A tryptophan in a loop, flanked by an isoleucine and an aspartate, is the landmark of this site on a mobile element protein from Nonomuraea. Strands and a stretch of helix make up most of the surrounding surface, and the binder is a nanobody.

Target sequence: MGINVELLRHEPPARPLAKGKRQERPVFTVLEQVIDWDGLLPQLLGRVYNSGRTPTIDRIDPHGYVIFDEAQVRSLLVELPQLAKVAHEESEQQMVRELQRLSTACLATPGLQLCFNGD

Starting nanobody: EVQLVESGGGLVQPGRSLTLSCAASGFPVDTLAHGWYRQAPGKQRELVAAIDRIGTRYADSVKGRFTISRDNAKNSIYLQMNSLRPEDTALYYCARIVHYGGEYGADVWGQGTQVTVSS

Backbone model:
Amino acid sequence: MGINVELLRHEPPARPLAKGKRQERPVFTVLEQVIDWDGLLPQLLGRVYNSGRTPTIDRIDPHGYVIFDEAQVRSLLVELPQLAKVAHEESEQQMVRELQRLSTACLATPGLQLCFNGD
Amino acid sequence: EVQLVESGGGLVQPGRSLTLSCAASGFPVDTLAHGWYRQAPGKQRELVAAIDRIGTRYADSVKGRFTISRDNAKNSIYLQMNSLRPEDTALYYCARIVHYGGEYGADVWGQGTQVTVSS
């Protein structure tokens, strides 16, 4: 019941696509992944949801697959201190630190995306 | 280029301890989750323990006896196995774990190291 956080790079097709055909599924390389084994992230998200201070964090769907582009990752990084304020346990604080680290890593290399993958 | 290499298996008596090591090369070990799997003769491969930057997980059959750990400086993960039982006899594999398409699976495997628990 958790939300995994993934740092992705979109890969071009291994060979040129046939004329008139589209690649049926995107190919991503997962560069980093944080597995939310204990479901900490949905609980944290709920504590700030619809607070007026975390509009980007509010877009994370605990039951969906959400990819943030660069502008959204920049906004997320600005909002993460609000999430940190509601992280009471050490494990929750570590999750917020990992979000900060992954967001920063995403912005440091052009072409990366940050994904939130709910079960 | 990306490689996991296990070591530390052997023949031990019931009640004794072993430490398995898994050296990763070609990528930083702390960027993705890793696990120890085992496969006894005639059985399916099962996850025994997993670790990432947030925490650890264990199969019920090994909780309290086995400990997974990670050493980032040596780019390695370990499995400390205490109070070994004959039913722990298996080929043990180190694996890199990714979440992909709604499923967890391993995308890099070691060759395995045999653990045999027998009097």
């Amino acid at each position: 019941m958790g939300i995994n956080v993934e740092l992705l790079r979109h890969e071009p097709p291994a060979r040129p696509l046939a004329k008139g055909k589209r690649q049926e599924r995107p190919v991503f390389t997962v560069l980093e992944q944080v597995i939310d084994w204990d479901g900490l992230l949905p609980q944290l998200l709920g504590r700030v949801y619809n607070s007026g201070r975390t509009p980007t964090i509010d877009r994370i769907d605990p039951h969906g697959y959400v990819i943030f582009d660069e502008a959204q990752v920049r906004s997320l990084l600005v909002e993460l201190p609000q999430l940190a304020k509601v992280a009471h346990e050490e494990s929750e604080q570590q999750m917020v630190r990992e979000l900060q680290r992954l967001s920063t890593a995403c912005l440091a290399t052009p072409g990366l995306q940050l994904c939130f993958n709910g079960d | 280029e990306v490689q996991l290499v296990e070591s530390g298996g052997g023949l031990v008596q019931p009640g004794r301890s072993l430490t398995l090591s898994c050296a990763a090369s070609g990528f930083p070990v702390d960027t993705l989750a890793h696990g120890w799997y085992r496969q006894a003769p005639g059985k399916q491969r099962e996850l025994v323990a997993a670790i990432d930057r947030i925490g650890t997980r264990y199969a019920d059959s090994v909780k309290g006896r086995f400990t997974i750990s990670r050493d980032n400086a040596k780019n390695s993960i370990y499995l400390q196995m205490n109070s070994l039982r004959p039913e722990d006899t298996a080929l043990y594999y180190c694996a890199r774990i990714v979440h992909y398409g709604g499923e967890y699976g391993a995308d890099v495997w070691g060759q395995g190291t045999q653990v045999t628990v027998s009097s």

All structures and the effects of all swaps are inferred from computer predictions, not measured. Numbering runs sequentially along each chain, without an antibody scheme.

At the start, the nanobody's CDR1 loop lies along the target strand carrying Glu32 and Gln33. CDR2 spans the target's Trp37 loop and the helix around its Glu98, while CDR3 reaches target Asn4 and Asn117. Each round applies swaps to the current lead, the best nanobody so far.

## Round 1: Position 52

What does Asp52Gln, in CDR2, do to the starting design?

Prediction: It makes a far better predicted binder, which becomes the current lead. The aspartate hydrogen-bonds to target Trp37 and to the backbone of target Ile35. Glutamine keeps the backbone bond and instead packs against both residues, while binder Ala33 loses its packing with Ile35. A slightly longer, neutral side chain probably suits these hydrophobic neighbours better than a charged one.

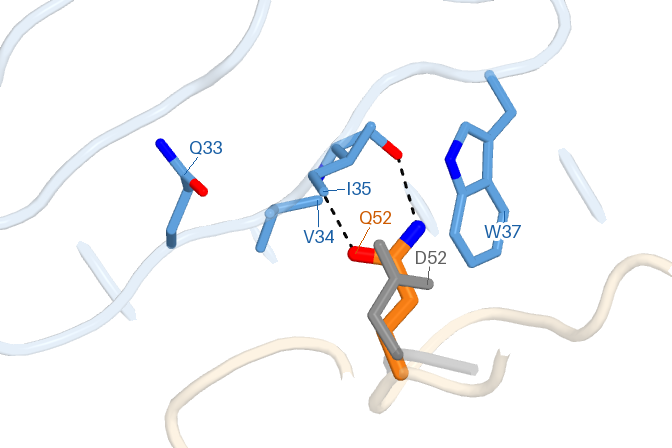
Asp52Gln, with the old side chain in gray, the new one in orange, and target Gln33, Val34, Ile35 and Trp37 in blue. In every panel, a dashed line is a polar contact in that particular model; the text counts only contacts that most of the models share.

## Round 2: Positions 54 and 97

Does moving a side chain's branch point matter, as in Ile54Leu + Ile97Leu?

Prediction: The design ranks better, and both swaps are kept. Binder Leu54 still sits against target Val34, Gln94 and Met95 but leaves Glu98, and binder Arg53 gains a backbone hydrogen bond to Gln94. In CDR3, His99 gains contacts with target Asn4 and Ile35 as Tyr104 leaves Ile35. Position 97 only grazes the target, so a better fit at 54 is the likelier cause, though neither swap is tested alone.

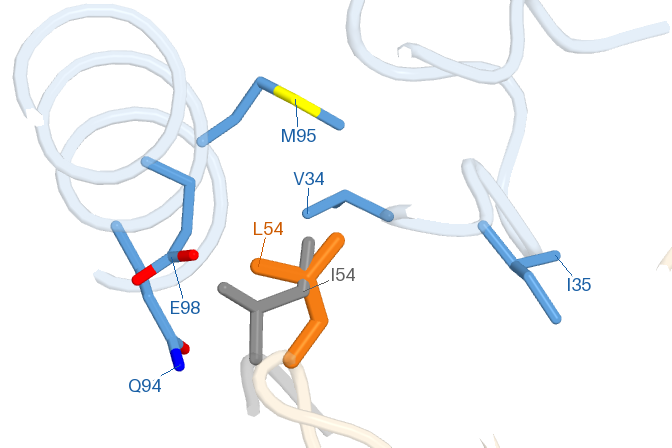
Ile54Leu among target Val34, Gln94, Met95 and Glu98.

## Round 3: Positions 98 and 101

How does CDR3 take Val98Ala + Gly101Leu?

Prediction: The modelled interaction gets weaker, so the lead stands. Binder Val98 and Gly101 brush target Gln33 and Asp119 respectively, and neither replacement holds a contact. Between them, His99 trades its hydrogen bonds with target Asn4 and Gln33 for one with Glu6, suggesting that the loop settles differently.

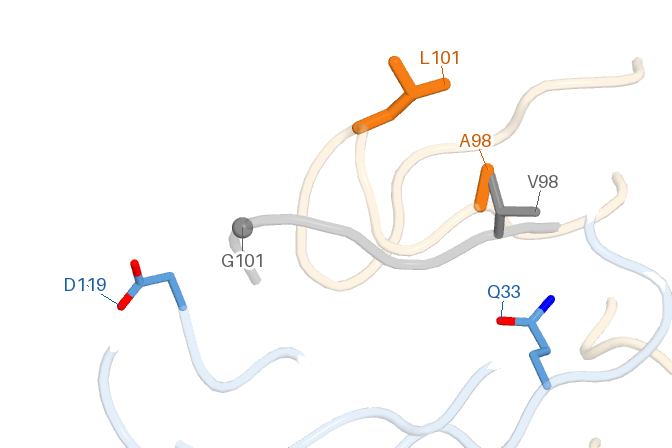
Val98Ala + Gly101Leu with target Gln33 and Asp119.

## Round 4: Positions 57 and 100

What follows from Arg57Lys + Tyr100Ile?

Prediction: The pair comes out behind and is dropped. Lysine preserves the arginine's packing against target Trp37 and its salt bridge to target Asp38. Isoleucine, however, loses the tyrosine's contact with target Glu6, which makes position 100 the stronger suspect.

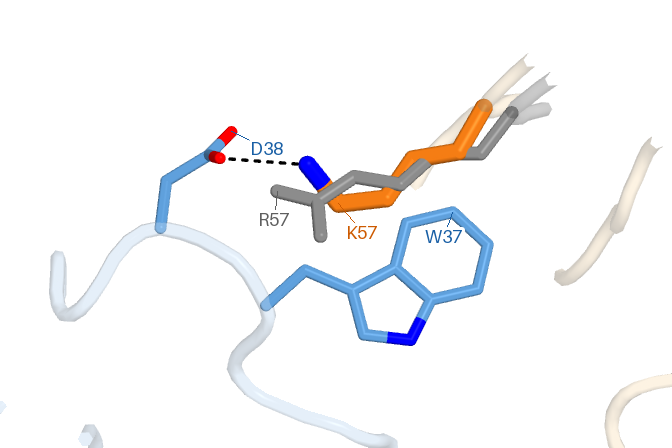
Arg57Lys beside target Trp37 and Asp38.

## Round 5: Positions 54 and 100

Where does Leu54Arg + Tyr100Asn rank?

Prediction: It ranks far worse, and the lead is unchanged. Binder Arg54 finds a hydrogen bond to the backbone of target Ile35, but brings a charge against the target's hydrophobic Val34 and Met95, which is probably costly. Binder Arg53 loses its bond to target Gln94, and Asn100 in CDR3 has no lasting contact, so the blame may be shared.

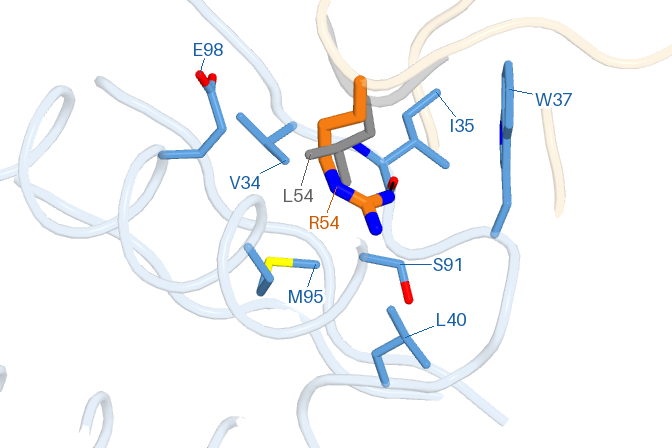
Leu54Arg with target Val34, Ile35, Met95 and Glu98.

## Round 6: Positions 52 and 57

Both swaps in Gln52Asn + Arg57Lys keep the chemistry and shorten the side chain, so what happens?

Prediction: The result is a far poorer predicted binder and is set aside. Binder Lys57 again keeps the arginine's contacts. Asn52 still bonds to the backbone of target Ile35 but no longer packs against that residue, and binder Arg53 loses its bond to target Gln94. Glutamine's extra carbon may supply useful reach.

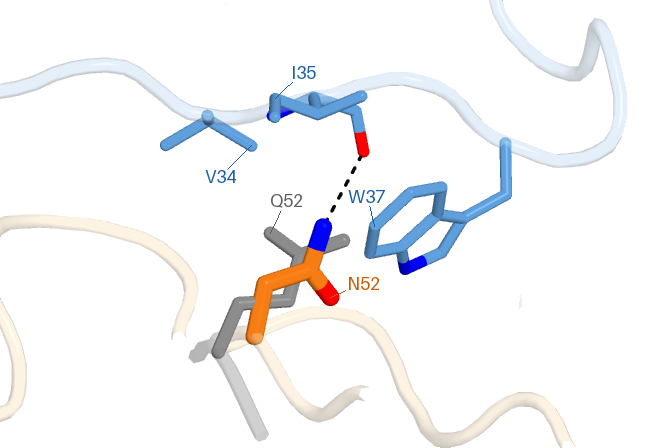
Gln52Asn next to target Val34, Ile35 and Trp37.

## Round 7: Positions 100 and 101

What is the effect of Tyr100Arg + Gly101Ala in CDR3?

Prediction: The pair is predicted to be damaging and is not kept. Where the tyrosine rests against target Glu6, arginine only skims target Val30. Alanine loses the glycine's faint contact with target Asp119. Losing either the ring or glycine's flexibility could be responsible.

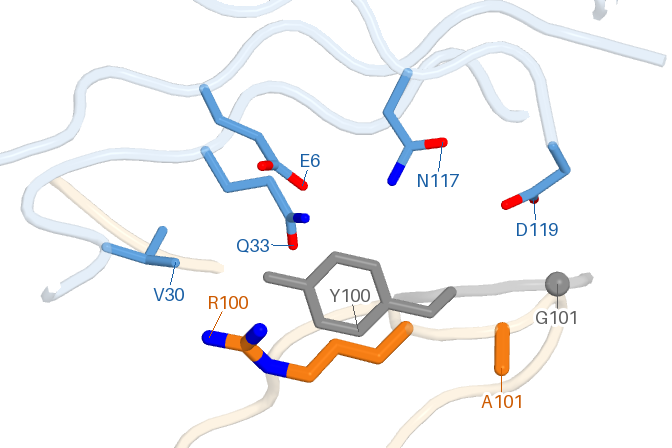
Tyr100Arg + Gly101Ala with target Glu6, Val30 and Asp119.

## Round 8: Positions 57 and 99

How do two neutral polar residues fare in Arg57Gln + His99Thr?

Prediction: They rank worse, leaving the lead in place. Binder Gln57 stays against target Trp37, but a hydrogen bond replaces the salt bridge to Asp38. Binder Thr99 bonds to target Glu6 and Gln33 while giving up the histidine's bonds to Asn4 and its packing with Ile35. Binder Tyr104 also loses its bond to Trp37. The missing charge is one plausible cause among several.

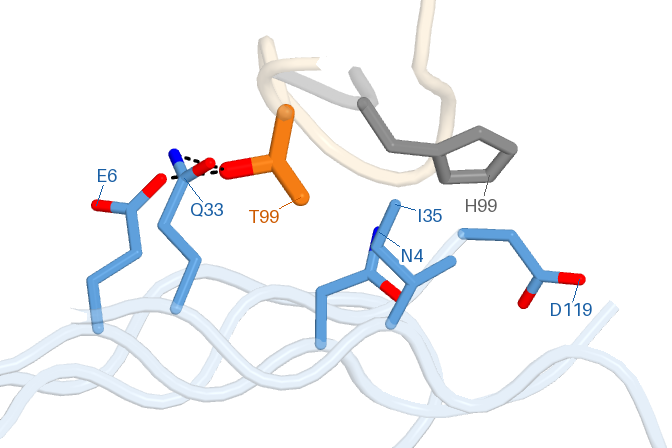
His99Thr among target Asn4, Glu6, Gln33 and Ile35.

## Round 9: Positions 98 and 105

What comes of adding hydrophobic bulk to CDR3 with Val98Leu + Gly105Ile?

Prediction: The modelled interaction gets stronger, and both swaps join the current lead. Valine hardly reaches target Gln33, whereas the longer leucine lies against both Gln33 and Val30. That added packing is a reasonable explanation. Binder position 105 has no stable target contact before or after, though it could affect the loop's shape.

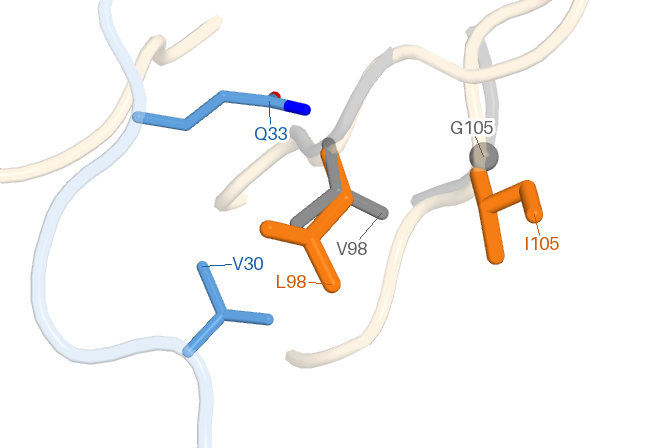
Val98Leu + Gly105Ile with target Val30 and Gln33.

## Round 10: Positions 52 and 100

How does this lead respond to Gln52Asn + Tyr100Arg?

Prediction: The variant comes out far behind and is discarded. Binder Arg100 now forms a salt bridge with target Glu6. Binder Asn52, though, loses both the hydrogen bond and the packing with target Ile35, keeping only Trp37. The new charge pair apparently cannot offset a looser hold on the target loop.

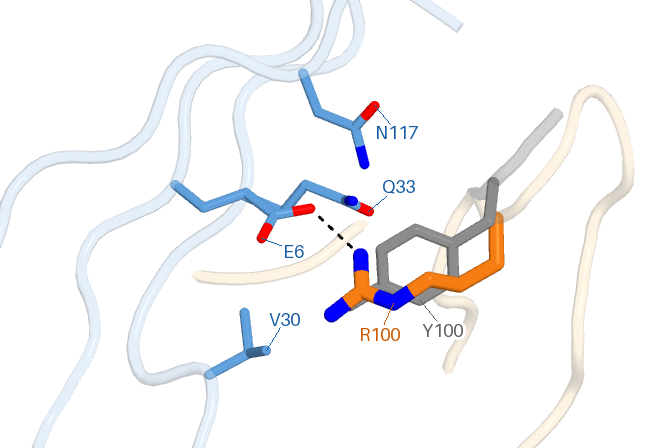
Tyr100Arg near target Glu6, Val30, Gln33 and Asn117.

## Round 11: Positions 31 and 52

What if the asparagine comes with a CDR1 swap, in Thr31Tyr + Gln52Asn?

Prediction: This is a poorer predicted binder, so neither swap stays. Binder Tyr31 keeps the threonine's contact with target Glu32 and its backbone pairing with Gln33, and adds packing against target Leu31. Binder Asn52 bonds to target Ile35 but again fails to pack against it, a loss shared by every asparagine variant and a likely cause.

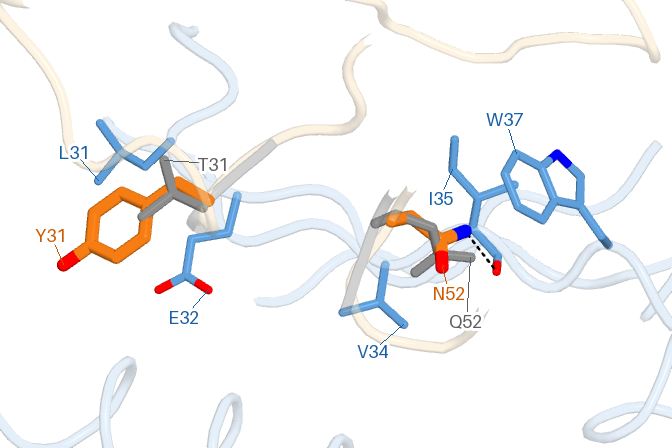
Thr31Tyr + Gln52Asn with target Leu31, Glu32, Ile35 and Trp37.

## Round 12: Position 53

Binder Arg53 lies near both Glu98 and Arg101 on the target helix, so what does Arg53Tyr do?

Prediction: It ranks worse, and arginine stays. Tyrosine retains the backbone bond to target Gln94 and the packing with Glu98, but loses the salt bridge to Glu98 and the contact with Arg101. The salt bridge seems to be worth more than relief from the nearby like charge.

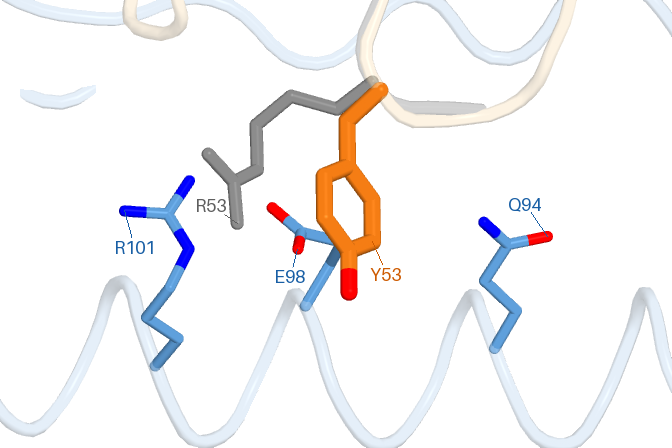
Arg53Tyr beside target Gln94, Glu98 and Arg101.

## Round 13: Positions 99 and 100

What does His99Glu + Tyr100His change?

Prediction: The pair is predicted to be tolerated, ranking about level, and the lead is retained. Glutamate reproduces the histidine's hydrogen bonds to target Asn4 and Gln33 and its packing with Ile35. Binder His100 only brushes target Glu6 and Asn117, so close packing against Glu6 appears dispensable here.

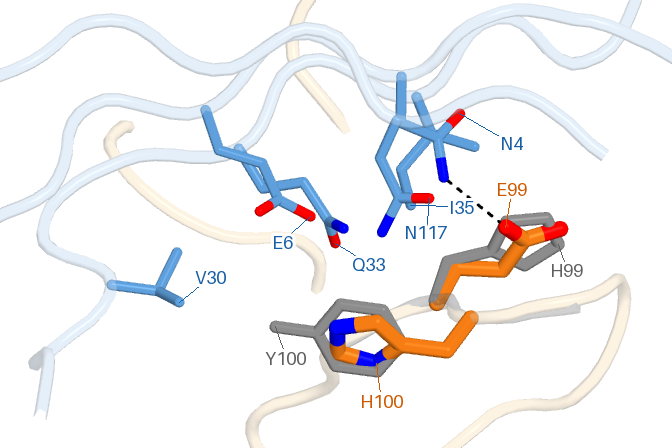
His99Glu + Tyr100His with target Asn4, Glu6, Gln33, Ile35 and Asn117.

## Round 14: Positions 33 and 52

How does the hydrophobic pair Ala33Met + Gln52Ile perform?

Prediction: It comes out behind and is not adopted. Both new side chains press against target Ile35 and Trp37, but isoleucine cannot make glutamine's hydrogen bond to the Ile35 backbone. Binder Arg53 also loses its bond to target Gln94, and Leu54 shifts from target Val34 to Glu98. Extra packing seems an inadequate substitute for the polar anchor.

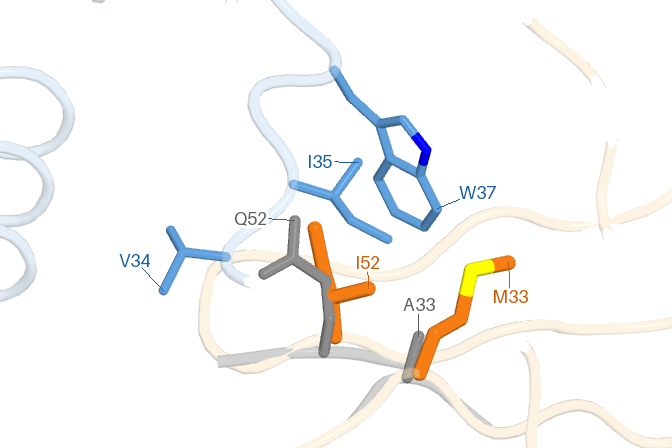
Ala33Met + Gln52Ile beside target Val34, Ile35 and Trp37.

## Round 15: Positions 28 and 57

What should we expect from Pro28Thr + Arg57Lys?

Prediction: The modelled interaction is about the same, and the lead carries on. Binder position 28 makes no lasting contact either way, and Lys57 maintains the contacts with target Trp37 and Asp38. This suggests that lysine's partner swaps account for the losses in rounds 4 and 6.

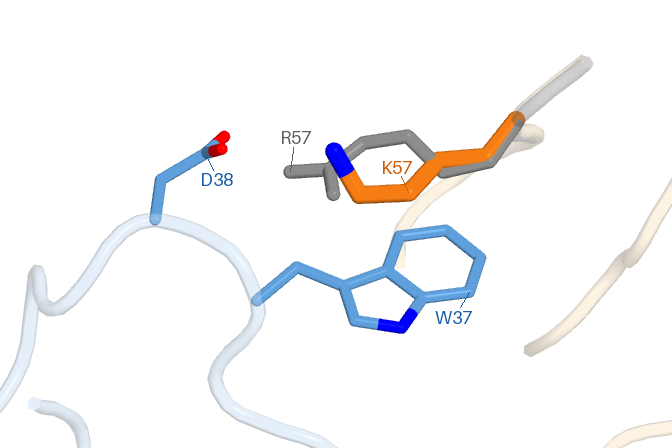
Arg57Lys with target Trp37 and Asp38.

## Round 16: Positions 50 and 52

What happens when CDR2 receives the larger side chains of Ala50Lys + Gln52Tyr?

Prediction: The modelled interaction gets far weaker, and both are dropped. Binder Tyr52 packs against target Val34, Ile35 and Trp37 and even keeps the backbone bond, so its own contacts do not explain the fall. Lys50 holds no target contact, while binder Arg53 loses its bond to target Gln94 and Leu54 leaves Val34. Bulk or the added charge may displace CDR2.

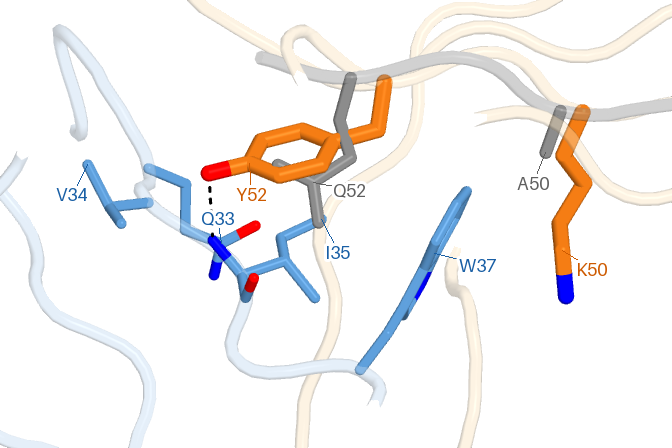
Ala50Lys + Gln52Tyr with target Gln33, Val34, Ile35 and Trp37.

## Round 17: Positions 32 and 52

How do side chains branched near the backbone fare in Leu32Ile + Gln52Val?

Prediction: They rank far worse, and the lead holds. Binder Val52 touches target Trp37 but loses both links to Ile35. Binder Ile32 meets target Leu31 in place of Glu32 and Gln33. CDR2 again loses its bond to target Gln94 and its packing with Val34, so the disturbance appears to spread.

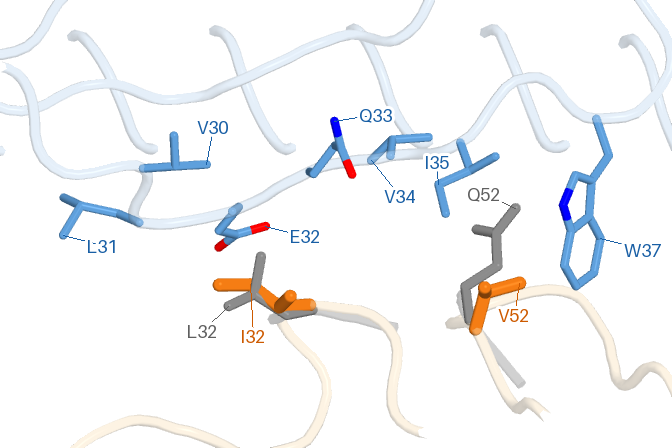
Leu32Ile + Gln52Val along target Leu31, Glu32, Gln33, Ile35 and Trp37.

## Round 18: Positions 32 and 99

What is the outcome of Leu32Val + His99Tyr?

Prediction: The design ranks about the same and does not replace the lead. Binder Val32 keeps contact with target Glu32 but not Gln33. Binder Tyr99 gives up the bonds to target Asn4 while preserving the backbone bond to Gln33 and the packing with Ile35. The Asn4 bonds therefore look optional.

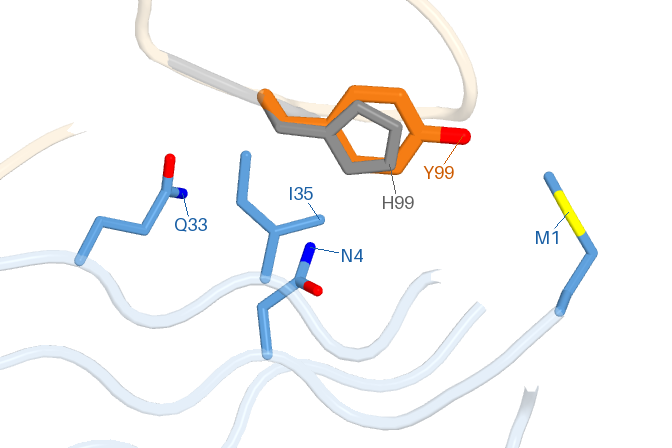
His99Tyr near target Met1, Asn4, Gln33 and Ile35.

## What the predictions favor

The best design overall is the lead from round 9, a far better predicted binder than the start, with a confidently modelled interface. It carries Asp52Gln + Ile54Leu + Ile97Leu + Val98Leu + Gly105Ile.

Final nanobody: EVQLVESGGGLVQPGRSLTLSCAASGFPVDTLAHGWYRQAPGKQRELVAAIQRLGTRYADSVKGRFTISRDNAKNSIYLQMNSLRPEDTALYYCARLLHYGGEYIADVWGQGTQVTVSS

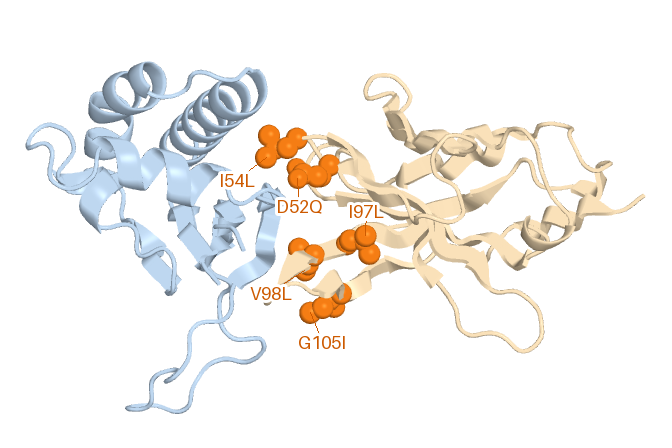
The final complex, with the target in pale blue, the binder in pale orange and the side chains that differ from the start as orange spheres.

Above all, the predictions favor glutamine at binder position 52, where it bonds to the backbone of target Ile35 and packs against Ile35 and Trp37. Every design with another residue there ranks lower than the glutamine design it is compared with, although only aspartate is compared in isolation.

Around that anchor, they favor leucine at 54 against target Val34 and Met95, arginine at 53 for target Glu98, and arginine or lysine at 57 for target Asp38. Binder position 31 pairs with target Gln33 through its backbone. In CDR3, paired swaps point to leucine at 98, covering target Val30 and Gln33, and to an aromatic ring at 100. Position 99 accepts histidine, glutamate or tyrosine, each of which keeps a backbone bond to target Gln33 and packs against Ile35.

The changes predicted to be worth avoiding are a shorter, bulkier or purely hydrophobic side chain at binder position 52, a positive charge at 54, loss of the positive charge at 53 or 57, and probably replacement of the binder's Gly101.